User: My target is a DUF2187 family protein from Lactobacillales: MKIEFITQTPFGTIISLDDFAPDSKVIGAYITVDGKTLHQIKGIAVELRTEILVNKTDKLIEGQEVKFLQVA

The starting nanobody is: DVQLVESGGGLVQPGGSLRLSCAASESGFSRKVTAWYRQGPGEQRELVAVILSSGDTKYADSVKGRFTISRDNAKNMVYLLMSNLRPEDTAVYYCNRSSLGPWGQGTQVTVSS

A model of the two together, with the target as the first chain:
């Protein structure tokens, strides 16, 4: 799935995806766009599960392909 | 600047139908994830319907079987067809691609006998 747009907020960066995030628990899990750098999921919109929160310092851009990694 | 403009609201009797429209200035807007929300008097805004980039849809349980979200990519429009309307559907309706805003003015739907 791909990033459609990014919204900067005072509490972090919102990543808006082109599809729903996995049905599993995702808060505390990670995403990656390059298979190397991991970005921790800090939150998810309850009713619109296409929106996830990451840290303000995470460097993500529109159009990147996202892979979800499971929480161990 | 991406601006979403809601229209098509009005006063309708119970059991009636309305089609709401969501227009955007950004080219290709209707091809992306878009959602309809509503806010009734004294209530929090709630998700009503979603259309994904694939064209797949999802609905709140309270509106399943009565509302249909759709799009027309050629016109860059997203729609909400509301059928069998009930008084509890009375709200201001908003379209957005983000649950955080910014929000437009919305379009008022009032269902009253």
């Amino acid at each position: 799935m791909k990033i459609e747009f990014i919204t900067q907020t005072p509490f972090g960066t919102i990543i808006s995806l082109d599809d729903f995030a996995p049905d599993s628990k995702v808060i505390g899990a990670y995403i990656t766009v390059d298979g190397k750098t991991l970005h921790q999921i800090k939150g998810i919109a309850v009713e619109l599960r296409t929106e996830i929160l990451v840290n303000k310092t995470d460097k993500l851009i529109e159009g990147q392909e996202v892979k979800f990694l499971q929480v161990a | 600047d991406v601006q979403l403009v809601e229209s098509g609201g009005g006063l309708v009797q119970p059991g009636g139908s309305l089609r709401l429209s969501c227009a955007a200035s950004e080219s290709g807007f209707s091809r992306k994830v878009t959602a309809w929300y509503r806010q009734g008097p004294g209530e929090q805004r709630e998700l009503v319907a979603v259309i994904l980039s694939s064209g797949d849809t999802k609905y709140a349980d309270s509106v399943k079987g009565r509302f249909t979200i759709s799009r027309d990519n050629a016109k860059n429009m997203v729609y909400l067809l509301m059928s069998n309307l009930r008084p509890e559907d009375t709200a201001v309706y908003y379209c957005n691609r983000s649950s955080l805003g910014p929000w437009g003015q919305g379009t008022q739907v009032t269902v009253s006998s």

How does it sit?

Advisor: All structures and binding outcomes here come from computation, not measurement. Numbering runs sequentially along each chain.

In the binder's CDR1, Lys32 and Val33 meet target Glu4. CDR2 covers target Asp19, Phe20 and Leu48, with Ser53 hydrogen-bonding to Glu4. CDR3 lies against target Phe5, Ile14 and Glu51, and the backbone of framework Leu47 bonds to target Glu47. This design is the first parent, the running best against which each mutant is compared.

User: In CDR2, Leu52 rests on target Asp19 and Phe20. What does L52F do?

Advisor: It ranks far worse, with no reliable pose. A rigid aromatic ring may fit poorly against this target loop.

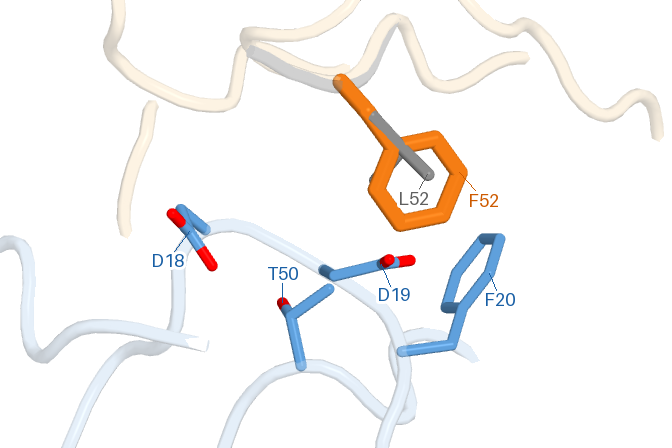
L52F overlaid on the parent's pose near target Asp19 and Phe20, with old side chains gray, new ones orange and target residues blue. Throughout, dashed lines are the polar contacts of just the one model drawn; a bond that most other predictions lack is treated as absent in the text.

User: And L52M/S99Q? Besides Leu52, this replaces CDR3's Ser99, which bonds to target Glu51 through backbone and side chain.

Advisor: The predicted effect is strongly negative, and the placement is uncertain. Either longer side chain could be responsible.

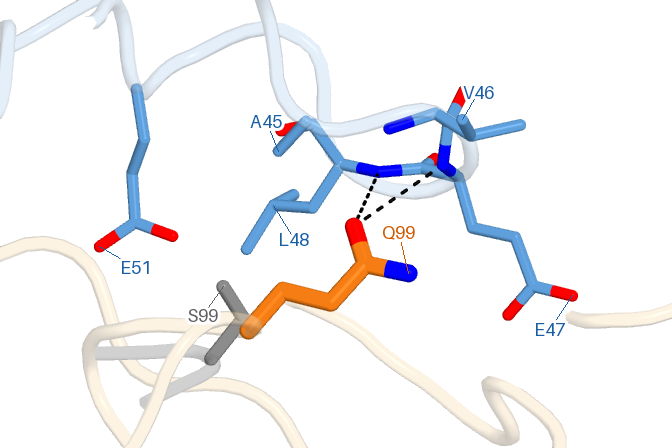
S99Q near target Glu47, Leu48 and Glu51.

User: Neighboring Ser98 touches target Phe5 and also bonds to Glu51. How does S98K/S99T fare?

Advisor: It ranks better and becomes the parent. Lys98 stays on Phe5 but loses the Glu51 bond. Thr99 keeps both of its bonds and adds packing against Glu51, while binder Lys32 now reaches Phe5. Threonine's extra methyl or lysine's charge near an acidic surface could each help.

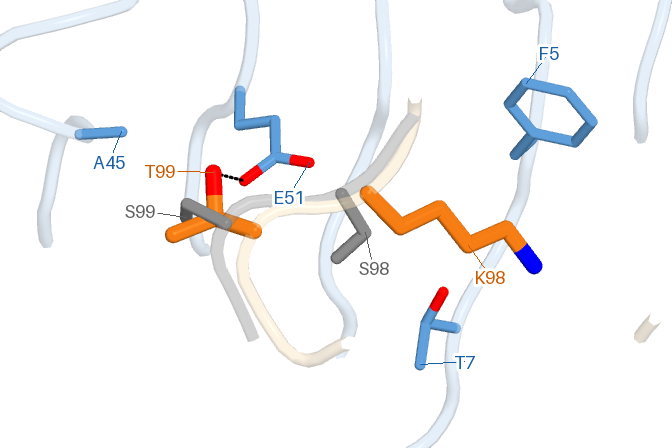
S98K/S99T with target Phe5, Thr7 and Glu51.

User: Next is K32N/V33G/S53G. Lys32 touches target Glu4 and Phe5, Val33 contacts Glu4 and Asp18 with a backbone bond to Glu4, and Ser53 now only grazes those two acids.

Advisor: This mutant ranks far lower and has no dependable pose. Two glycines remove side chains and loosen the backbone, which may unsettle the loops around Glu4.

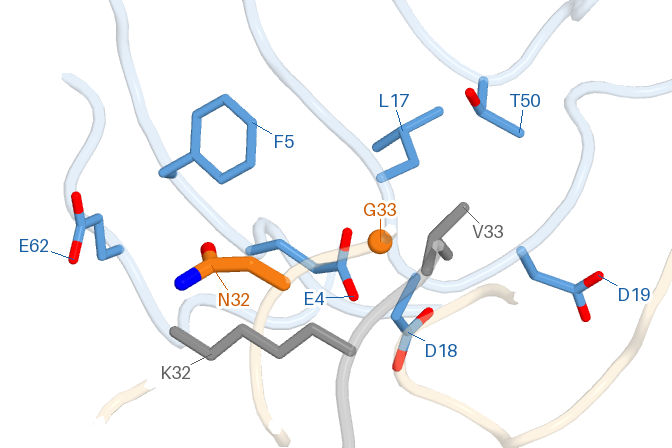
K32N/V33G near target Glu4, Phe5 and Asp18.

User: What about K32Y/S53F, putting rings where Lys32 meets target Glu4 and Phe5 and Ser53 brushes Glu4 and Asp18?

Advisor: The pair is predicted to be very harmful, leaving the docking unresolved. Phenylalanine may be unwelcome beside two acids, though this mutant cannot separate the edits.

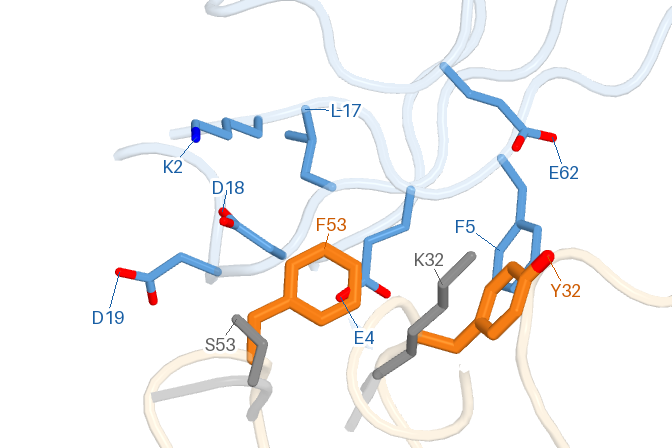
K32Y/S53F overlaid on the parent's pose near target Glu4, Phe5 and Asp18.

User: Arg97 in CDR3 lies against target Phe5. How does R97Q compare?

Advisor: It is predicted to be beneficial and is carried forward. Gln97 still lies against Phe5, so the contacts don't explain the gain, but this position evidently needs no positive charge.

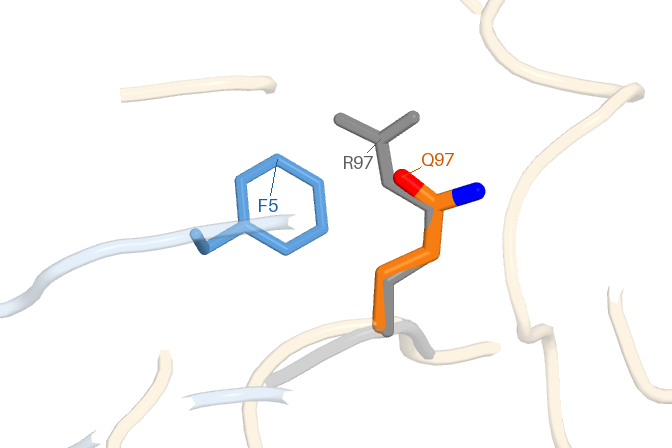
R97Q beside target Phe5.

User: In this parent, Ser53 bonds to target Glu4 and touches Asp18, Lys58 rests on Phe20, and Thr99 holds Glu51. What of S53Y/K58Y/T99R?

Advisor: It ranks much worse, without a trustworthy pose. Two small hydroxyl side chains give way to large ones, so crowding is plausible, but no single edit can be blamed.

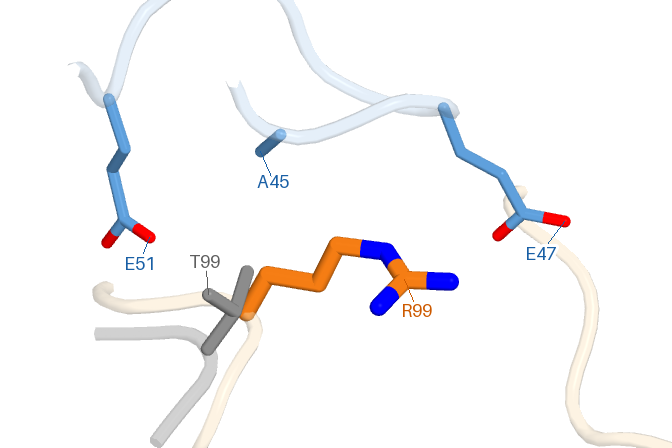
T99R overlaid on the parent's pose near target Glu47 and Glu51.

User: S53I/T99D/L100F changes those same partners of target Glu4 and Glu51, plus CDR3's Leu100, which touches target Ile14. The result?

Advisor: The prediction is strongly deleterious, and no clear pose emerges. Ile53 cannot make a side-chain hydrogen bond, and Asp99 would probably repel Glu51. Phe100 cannot be judged separately.

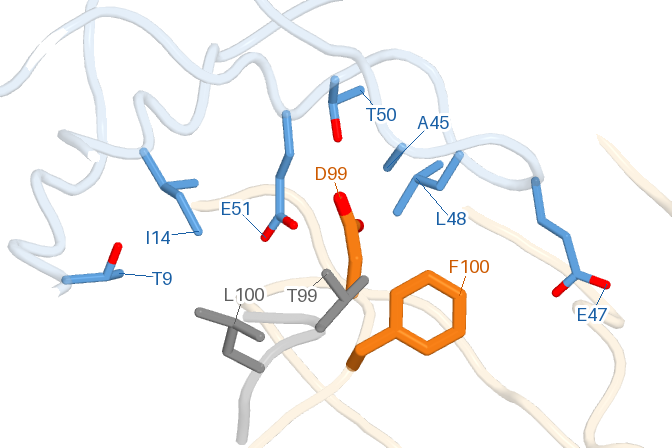
T99D/L100F overlaid on the parent's pose near target Thr9, Ile14 and Glu51.

User: How about T57I/K58R/L100Y? Thr57 in CDR2 has no stable target contact, Lys58 touches target Phe20, and Leu100 touches Ile14.

Advisor: This one ranks higher, and all three edits enter the parent. Ile57 still lacks a lasting contact and Arg58 stays on Phe20, but Tyr100 spreads across target Thr7, Thr9, Phe11 and Ile14. That broader coverage is the likeliest reason, although the edit isn't isolated.

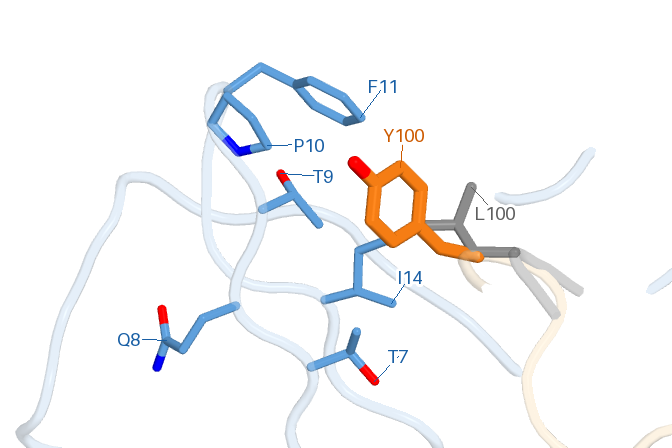
L100Y with target Thr7, Thr9, Phe11 and Ile14.

User: Consider K32Y/V33T/K98S. Lys32 and Lys98 both touch target Phe5, Lys32 also meets Glu4, and Val33 sits on Glu4 and Asp18.

Advisor: It ranks far below the parent and cannot be placed with confidence. Losing two positive charges near an acidic surface may matter, as may making position 33 polar.

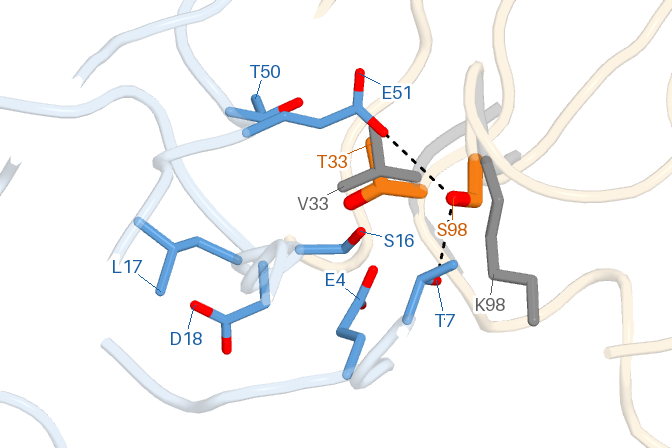
V33T/K98S near target Glu4, Asp18 and Glu51.

User: Leu52 and Arg58 share target Phe20, and Leu52 also touches Asp19. What happens with L52E/R58L?

Advisor: The predicted effect is sharply negative, with the pose in doubt. Glu52 would put like charge beside Asp19, and Leu58 may be too short to replace arginine on Phe20.

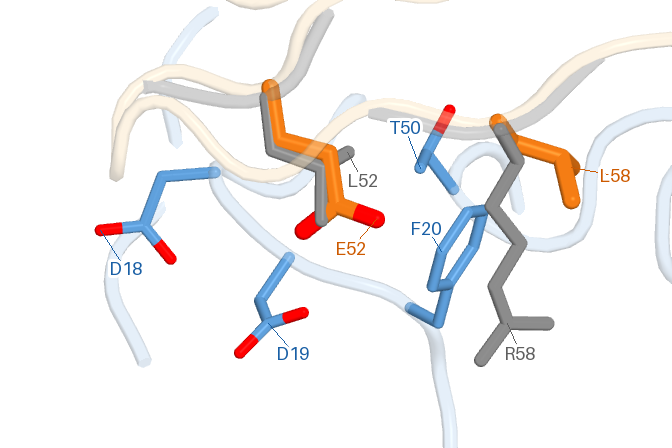
L52E/R58L overlaid on the parent's pose near target Asp19 and Phe20.

User: And K32Y/D56N/K98R? Lys32 meets target Glu4 and Phe5, CDR2's Asp56 has no consistent contact, and Lys98 touches Phe5.

Advisor: It is predicted to be neutral, so the parent stays. Tyr32 keeps the same partners, and Asn56 gains none. Arg98 remains on Phe5 and adds hydrogen bonds to target Thr7 and the Ile6 backbone. These may merely replace bonds to water, bringing no net gain.

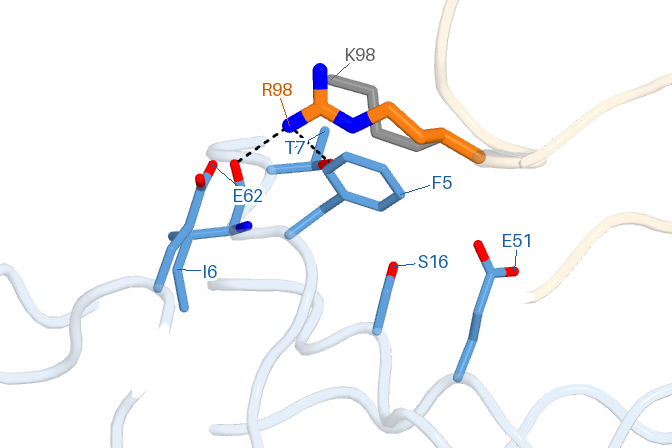
K98R with target Phe5, Ile6 and Thr7.

User: What does V33I/R58E/K98L do, given Val33 on target Glu4 and Asp18, Arg58 on Phe20 and Lys98 on Phe5?

Advisor: It ranks far lower, with no settled pose. The binder becomes markedly more negative against an acidic face, and isoleucine may crowd position 33. The contributions can't be separated.

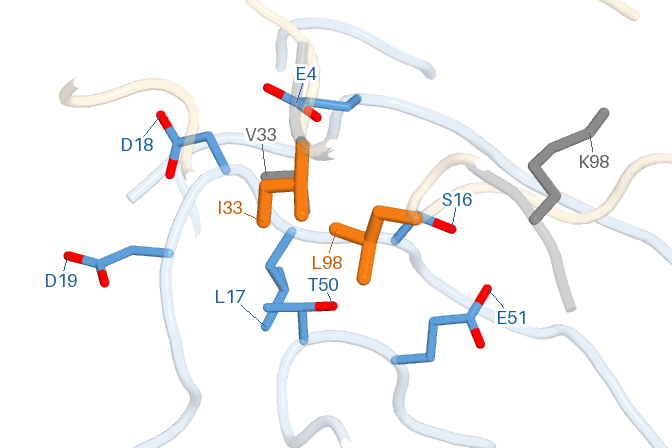
V33I/K98L overlaid on the parent's pose near target Glu4, Asp18 and Glu51.

User: V33A/L52I/Y100L alters Val33 on target Glu4 and Asp18, Leu52 on Asp19 and Phe20, and Tyr100 on the patch from Thr7 to Ile14. How does it rank?

Advisor: Far worse. Ala33 keeps only its backbone bond, Ile52 retains both partners, and Leu100 reaches just Ile14. Binder Ser53 loses its Glu4 bond, while Arg58 gains a salt bridge to target Asp23 but sits close to the like-charged Arg49. Reduced packing probably contributes to the drop.

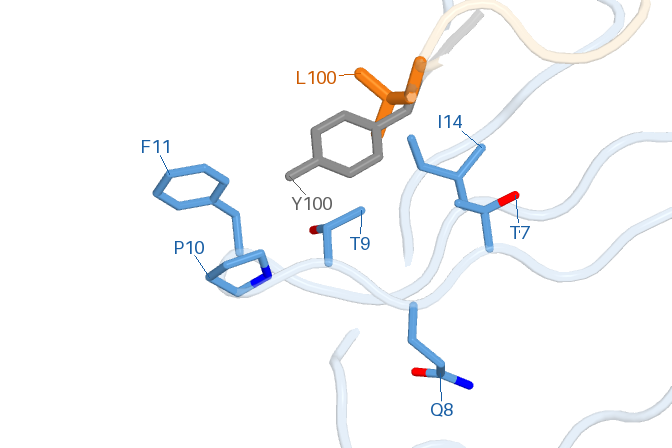
Y100L with target Thr7, Thr9, Phe11 and Ile14.

User: What about K32Y alone, where lysine touches target Glu4 and Phe5?

Advisor: It is predicted to be harmless but no improvement, so Lys32 stays. Tyrosine touches the same residues, suggesting that packing matters more than charge here. The earlier losses involving K32Y therefore probably owe more to its companion edits.

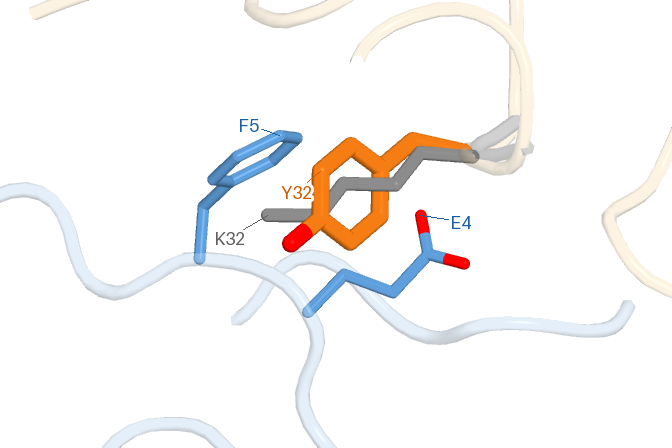
K32Y beside target Glu4 and Phe5.

User: And V33T alone? Valine packs against target Glu4 and Asp18, with a backbone bond to Glu4.

Advisor: It ranks worse. Thr33 keeps the backbone bond and adds a side-chain bond to Glu4, but loses the packing against both residues. Since the two side chains are similar in size, valine's nonpolar contact seems worth more than the extra bond.

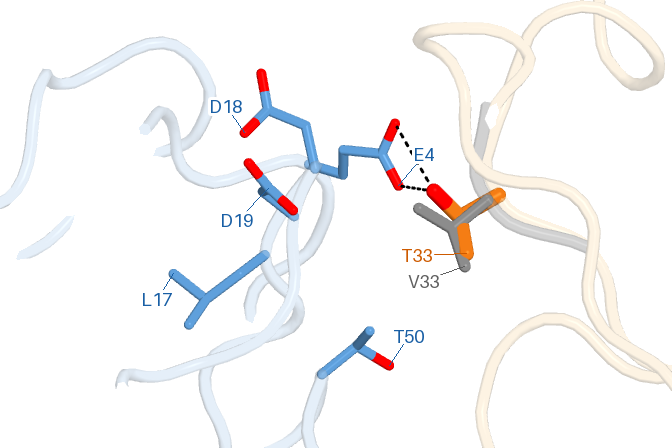
V33T near target Glu4 and Asp18.

User: Ser53 bonds to target Glu4, and Tyr100 covers Thr7, Thr9, Phe11 and Ile14. How does S53N/Y100H do?

Advisor: It is predicted to be highly deleterious. Asn53 only skims Glu4 and Asp18, and His100 keeps Thr7 and Ile14 but misses Thr9 and Phe11. Either the lost bond or the smaller ring could account for it.

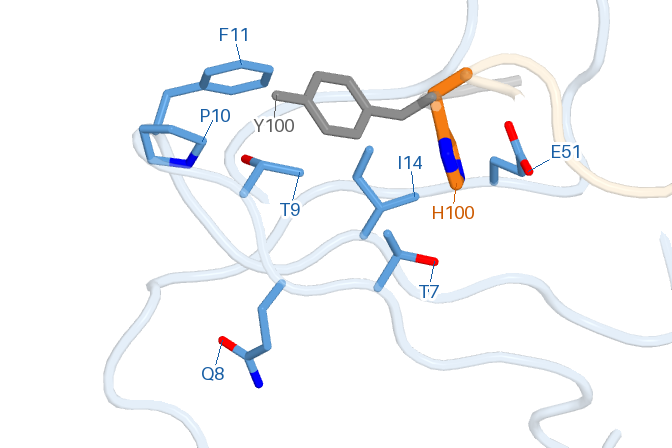
Y100H with target Thr7, Thr9, Phe11 and Ile14.

User: Which design is best overall?

Advisor: The one carrying T57I/K58R/R97Q/S98K/S99T/L100Y, which ranks far better than the start and has a confidently predicted interface.

Its sequence is: DVQLVESGGGLVQPGGSLRLSCAASESGFSRKVTAWYRQGPGEQRELVAVILSSGDIRYADSVKGRFTISRDNAKNMVYLLMSNLRPEDTAVYYCNQKTYGPWGQGTQVTVSS

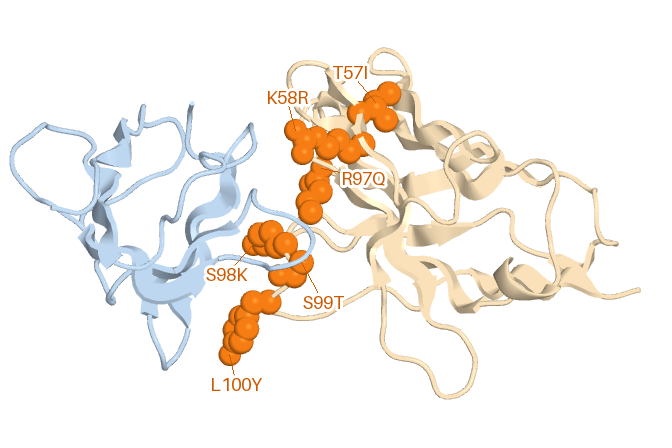
The final complex, with the target pale blue, the binder pale orange and side chains that differ from the start as orange spheres.

User: So what does this target want from a binder?

Advisor: The predictions favor nonpolar packing combined with small hydrogen-bonding side chains. Binder Val33 suits target Glu4 and Asp18, and Leu52 suits Asp19 and Phe20. Val50 and Arg58 also cover Phe20, while Leu47 holds target Glu47. Hydroxyls at binder Ser53 and Thr99 pair with Glu4 and Glu51, and Tyr100 spans Thr7, Thr9, Phe11 and Ile14.

Around target Phe5, the predictions prefer glutamine to arginine at binder position 97, and accept lysine or tyrosine at 32 and lysine or arginine at 98.

They disfavor phenylalanine at 52 and threonine at 33. On the weaker evidence of combined edits, they also argue against bulk at 53 or 99, a smaller side chain at 100, and new acidic residues facing this already acidic surface.